Designing a minibinder against ribosomal protein mL53

The binder in this story covers a patch of the large ribosomal subunit protein mL53, from Clupeocephala, where a helix, a strand and nearby loops present a mix of greasy and polar side chains. All the structures and binding outcomes here are computed, and none comes from an experiment.

The target sequence is: MAASRGAVVLKTVKKIIVQFCPFESNVRSTREFLIVVGSEKARATNMNCEVITEVKHDRSEPTIDITFLDGERLLMKGSKLTTQELLSALQTRCSAKDPQAKAGDKK

The starting minibinder, 76 residues long, is: SYEEVEVAKIKKKIQEYKKFLDDYEKRGISEEKRETFEIAKRLVNFLKNEVENNLASLFEMQIYVKEIEKLLKELQ

Here is the predicted structure of the unmutated complex.
Amino acid sequence: MAASRGAVVLKTVKKIIVQFCPFESNVRSTREFLIVVGSEKARATNMNCEVITEVKHDRSEPTIDITFLDGERLLMKGSKLTTQELLSALQTRCSAKDPQAKAGDKK
Amino acid sequence: SYEEVEVAKIKKKIQEYKKFLDDYEKRGISEEKRETFEIAKRLVNFLKNEVENNLASLFEMQIYVKEIEKLLKELQ
Repeated sequence: MAASRGAVVLKTVKKIIVQFCPFESNVRSTREFLIVVGSEKARATNMNCEVITEVKHDRSEPTIDITFLDGERLLMKGSKLTTQELLSALQTRCSAKDPQAKAGDKK
Repeated sequence: SYEEVEVAKIKKKIQEYKKFLDDYEKRGISEEKRETFEIAKRLVNFLKNEVENNLASLFEMQIYVKEIEKLLKELQ
């Protein structure tokens, strides 16, 4: 999937908390994820979705903590996943929760 | 444009942060503030490089500015 080239849809997402230590070598996928979900196109899909960034300096692993409108929580560890894996995990859950998107994908 | 104005403000803030940290260092850095000072200095240099090399979006620049200001407040 070319998720970094297309807009993500945040319709079913309540909040995204992205945390990373900018000096560490393991943050690239987390930073790229943040750019996509923080983009004007992504925010236009749900202006009520909060995107919160926490810059850390304690060498903790990067994390992405997602709360969906239905109350589900998804915690991803950015050091172990590529940008595409992070975006795909988000979009898969968003599609599963959006009746309009599921109707388009149903086989 | 708004983005150009905001980037210009960030470049000016970077110079102000560098001056603050230089002046702070001249006064002497206590042992308890050493780590915070070094992190702030490193983050200011990081942001400067990101801006100079067009490596960060305005969105990301504002995130780093916010963290730098938090660190500088902790030094006071």

The binder's second helix lies over the target's loop residues P22, F23 and H57. Its third helix reaches the target's helix at L34, I35 and G38, and its strand at T53 and V55. Binder residues E50 and E60 both form salt bridges with target R31. Each variant is built on the best design so far and compared with it.

Does L43F, in the binder's second helix, favour or disfavour binding? The prediction is that it favours binding. The leucine touches only target F23, while the phenylalanine also reaches P22, V55 and H57. The larger ring probably fills space between the loops and the strand. L43F is carried forward.

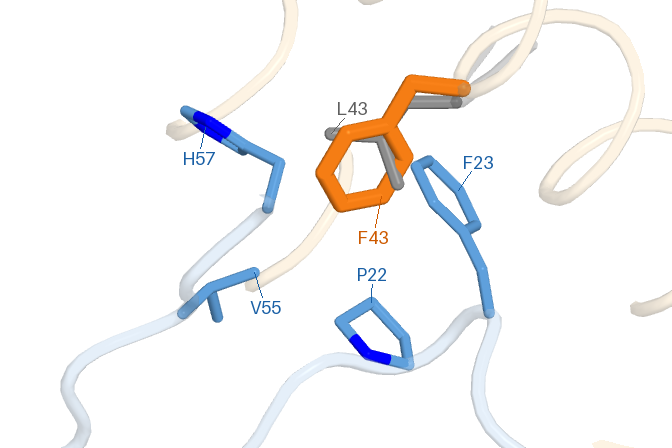
L43F with target P22, F23, V55 and H57, showing the old side chain in gray, the new one in orange and target residues in blue. The close-ups each come from a single predicted structure, whose polar contacts are dashed; the text goes by what most predictions agree on, which may be fewer bonds.

What's the verdict on Y64M, in the third helix? Unfavourable, with much weaker predicted binding. The tyrosine rests against target F20 and P22 and hydrogen-bonds to R31. Methionine touches P22 and F23 but gives up that bond, and several second-helix contacts disappear as others form on the third helix. The trade appears to be a poor one, and the tyrosine stays.

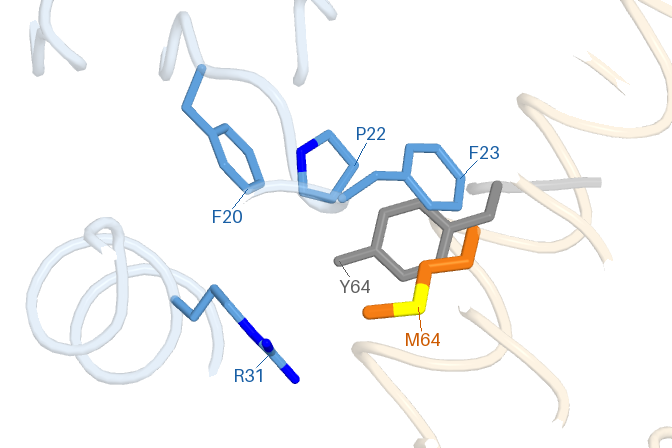
Y64M with target F20, P22, F23 and R31.

Where does F46I, in the second helix, land relative to the best design so far? Far below it, as modelled. Both side chains touch target P22 and F23, so the contacts alone don't explain the drop. A flat ring may cover these two residues better than a branched side chain can.

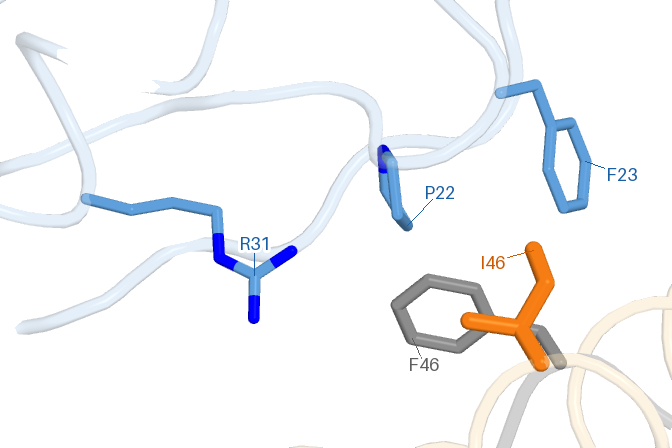
F46I beside target P22, F23 and R31.

Does a variant with R42T and F46Y, both in the second helix, bind less well? Yes, it is predicted to bind far less well. Threonine keeps the arginine's contact with target F23. Tyrosine still meets target P22 and F23, and adds hydrogen bonds to R31 and the P22 backbone. Extra bonds evidently guarantee nothing, though the loss can't be assigned to either replacement alone.

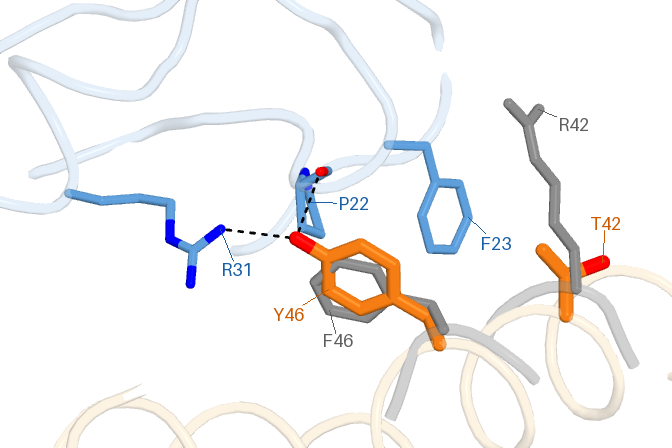
R42T and F46Y with target P22, F23 and R31.

Does Y64E help or hurt binding? It hurts computed binding badly. Glutamate forms a salt bridge with target R31 in place of the tyrosine's hydrogen bond, but loses touch with F20 and P22. Another acid near R31 seems a poor exchange for covering that nonpolar surface.

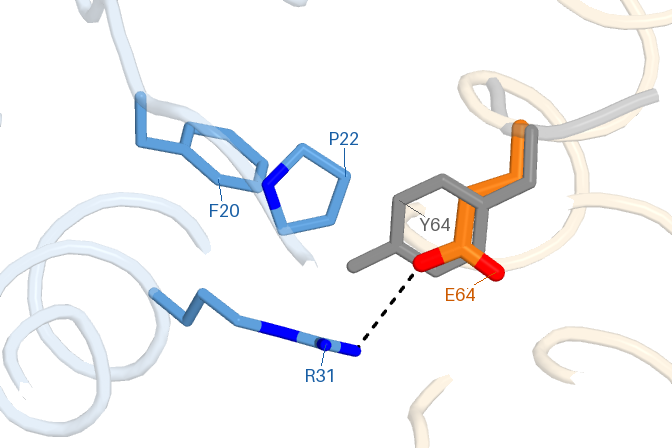
Y64E with target F20, P22 and R31.

What's the verdict on R42V? Unfavourable: binding is expected to be much weaker. Valine touches target F23 as arginine does, but binder F43 loses its contact with target H57, and binder E67 loses its hydrogen bond to the same histidine. The short, branched side chain may change how the binder sits against that loop.

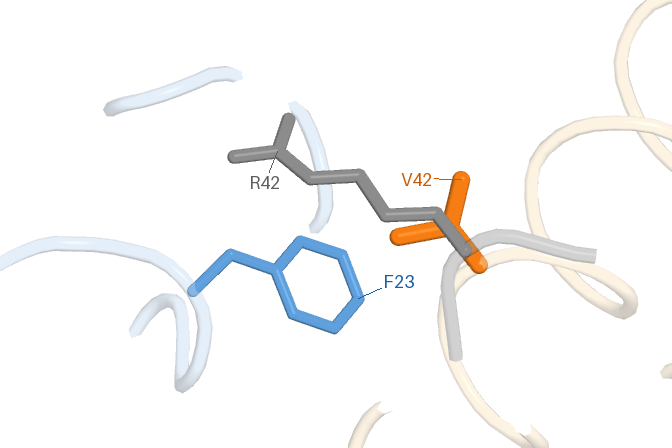
R42V beside target F23.

Where does E60N, in the third helix, land? Its predicted binding falls far below that of the best design so far. Asparagine still touches target I35, but the salt bridge to R31 is gone, and binder Y64 loses contact with target P22. The shorter, neutral side chain probably can't stand in for the charge pair.

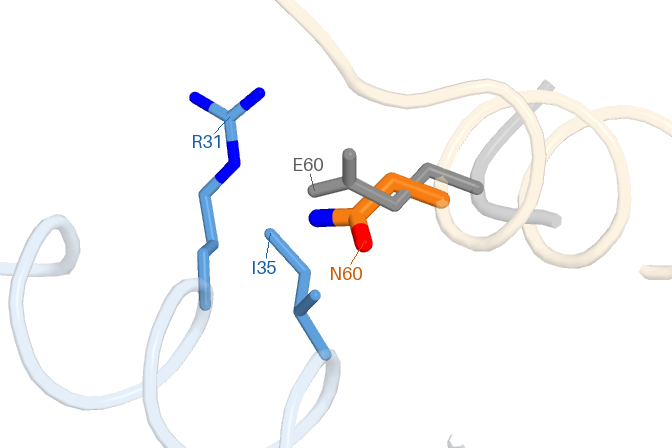
E60N with target R31 and I35.

Does combining I63R and Y64E in the third helix weaken binding? Yes, by a wide margin in the prediction. Beforehand, the isoleucine touches target T53, and the tyrosine meets F20, P22 and R31. The variant can't be placed reliably on the target, so there are no new contacts to interpret. Y64E does badly by itself, which leaves the effect of I63R unknown.

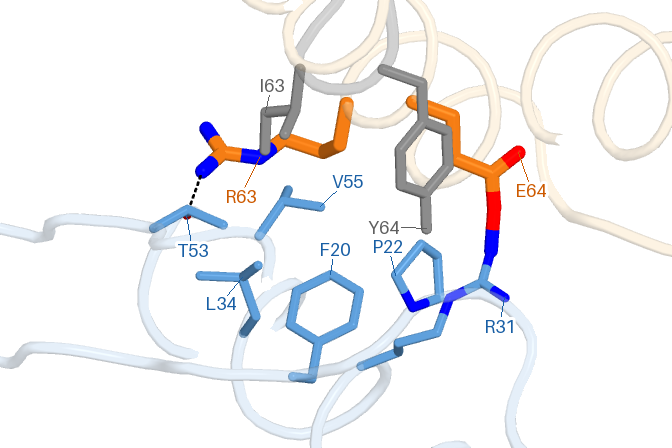
I63R and Y64E with target F20, P22, R31, L34, T53 and V55.

Does I39W, in the second helix, favour or disfavour binding? As modelled, it disfavours binding. Tryptophan keeps the isoleucine's contact with target H57 and adds F23, but binder F43 no longer reaches H57. The bulky ring may crowd its neighbour one helical turn away.

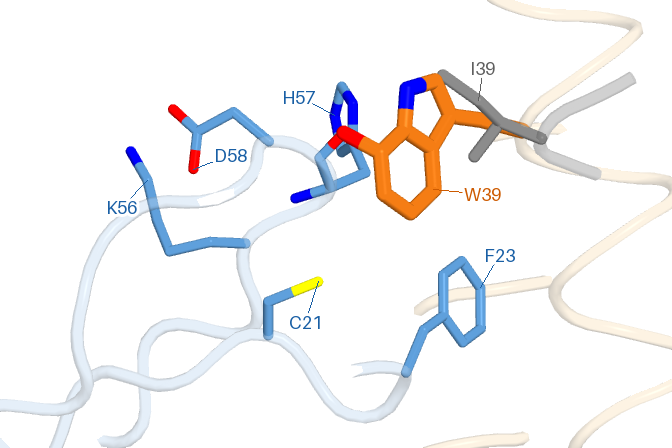
I39W with target C21, F23, K56, H57 and D58.

What's the verdict on E67L with L71P, both in the third helix? Strongly unfavourable for predicted binding. The original glutamate touches target V55 and hydrogen-bonds to H57, which the original leucine also contacts. With both replaced, no dependable binding arrangement emerges. Proline tends to disrupt helices and is a plausible cause, but the pair doesn't isolate it.

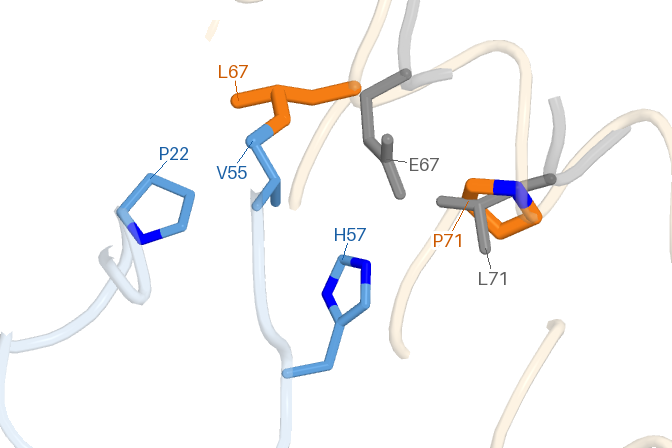
E67L and L71P with target P22, V55 and H57.

Where does F59Y, in the third helix, land? It is computed to land above the best design so far, which up to here carries only L43F. Phenylalanine lies against L34 and G38 on the target's helix, and tyrosine keeps both while adding I35. Glycine's lack of a side chain likely leaves room for a ring. No hydrogen bond appears for the hydroxyl, so the gain may come from a snugger fit. F59Y is kept.

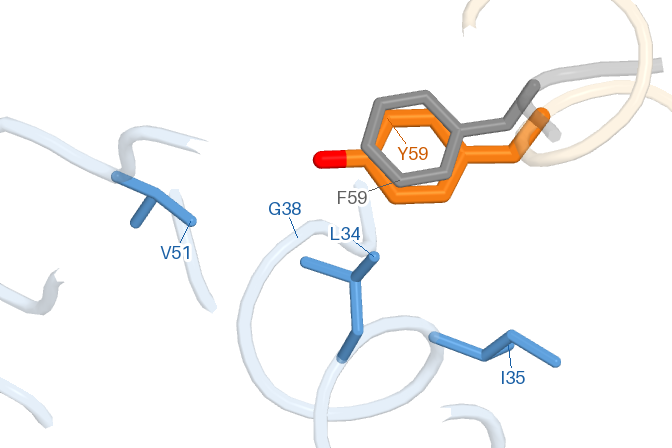
F59Y with target L34, I35, G38 and V51.

Does a variant with Y64L and E67H bind less well? No, it is predicted to bind better. Leucine only grazes target P22, giving up the tyrosine's contact with F20 and its bond to R31. Histidine keeps the glutamate's contact with target V55 but not its bond to H57. Meanwhile, binder I63 gains a contact with target L34. The third helix may settle more comfortably, but these contacts don't readily explain the gain, and neither replacement can be credited alone. Both are carried forward.

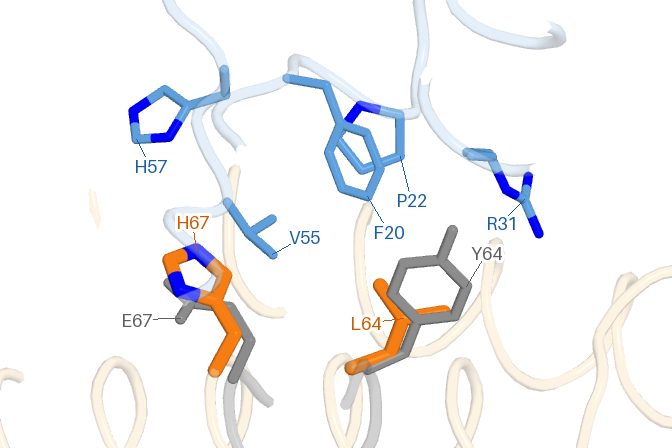
Y64L and E67H with target F20, P22, R31, V55 and H57.

Does F46V help or hurt binding? It hurts modelled binding greatly. Valine keeps the phenylalanine's contact with target F23 but loses P22. Together with F46I, this suggests that the loop needs the breadth of an aromatic ring here.

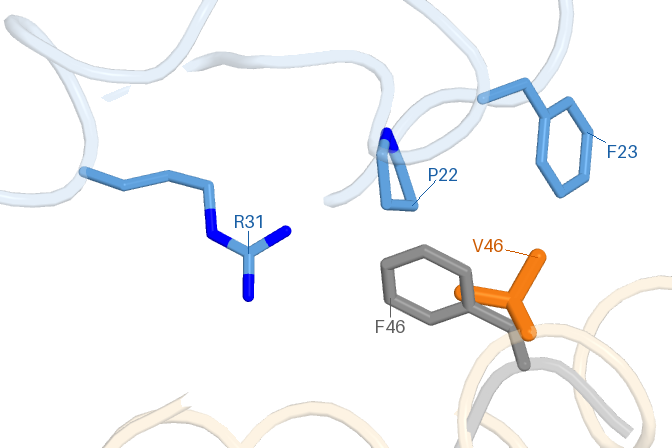
F46V beside target P22, F23 and R31.

What's the verdict on R42D? Unfavourable, with weaker binding expected. Aspartate retains the contact with target F23 and adds a hydrogen bond to H57, while binder S57 picks up target I35. These gains don't account for the result. Arginine's long side chain may simply cover F23 better than a short one does.

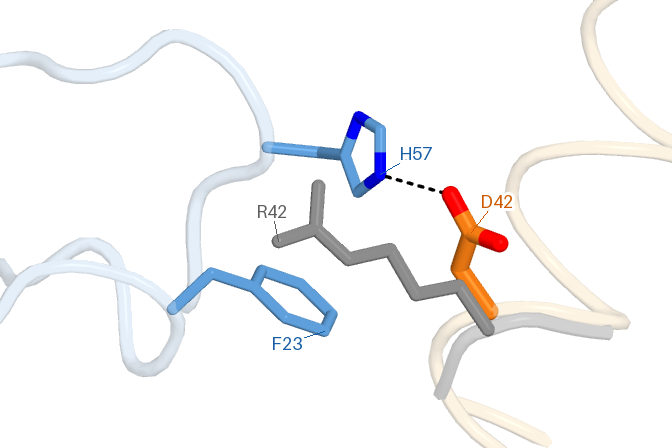
R42D with target F23 and H57.

Where does E60Q land when paired with L55M, in the loop before the binder's third helix? The prediction puts the pair far below the best design so far. The leucine just brushes target R31, and methionine finds no consistent partner. Glutamine keeps the contact with target I35 but loses the salt bridge to R31. Since it is about the size of glutamate, the missing charge is the likely problem, though L55M may contribute.

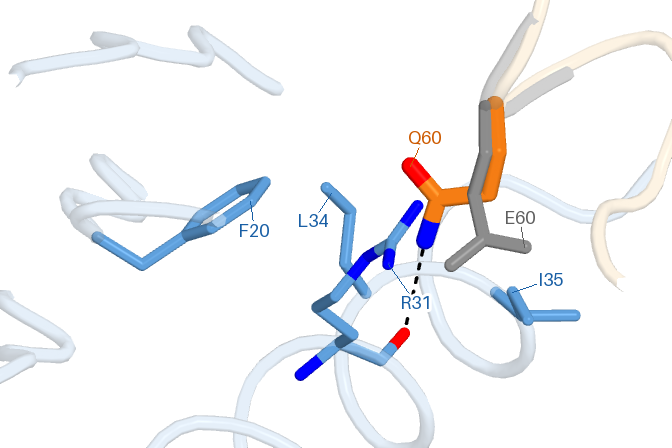
E60Q with target F20, R31, L34 and I35.

Does the E60W variant bind less well? Yes, its computed binding is far weaker. Tryptophan spreads across target F20, P22, R31, L34 and V55, and binder L55 gains a backbone hydrogen bond to R31. But the glutamate's salt bridge and its contact with target I35 are lost, and broad coverage apparently doesn't make up for them.

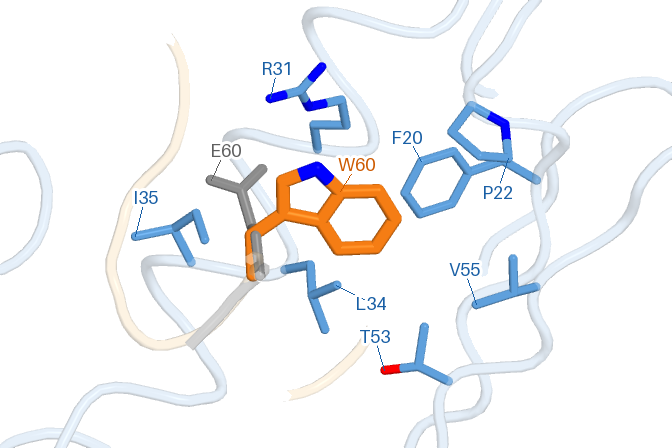
E60W with target F20, P22, R31, L34, I35, T53 and V55.

The best design overall carries L43F, F59Y, Y64L and E67H. It is predicted to bind far better than the starting design, and its interface is modelled with confidence.

Its sequence is: SYEEVEVAKIKKKIQEYKKFLDDYEKRGISEEKRETFEIAKRFVNFLKNEVENNLASLYEMQILVKHIEKLLKELQ

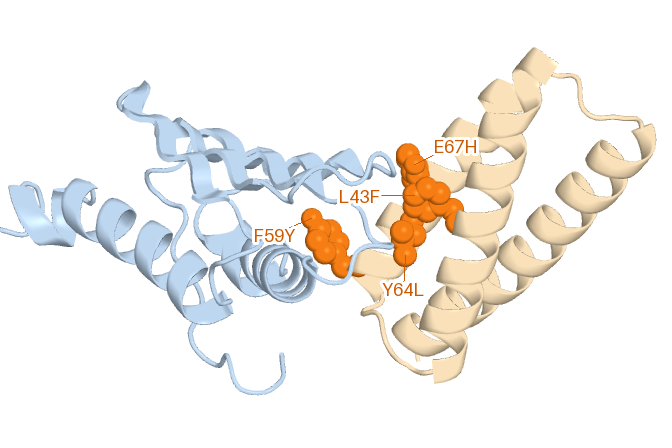
The final complex, with the target in pale blue, the binder in pale orange and the side chains that differ from the start as orange spheres.

So what does this target want from a binder? Over target P22 and F23, the predictions favour phenylalanines at binder positions 43 and 46, with the long R42 alongside and isoleucine rather than tryptophan at 39. At target R31 they favour keeping the salt bridge from binder E60. Binder E50 forms one too, though it is never varied. Along the target's helix and strand, they favour tyrosine at binder position 59, with I63 retained, and L64 and H67 as a pair.

The predictions argue against smaller branched side chains at binder position 46, short ones at 42, neutral ones at 60, and methionine or glutamate at 64. Proline in the third helix is also suspect. Above all, extra contacts are no assurance of progress, since several variants gain them and are still predicted to bind less well.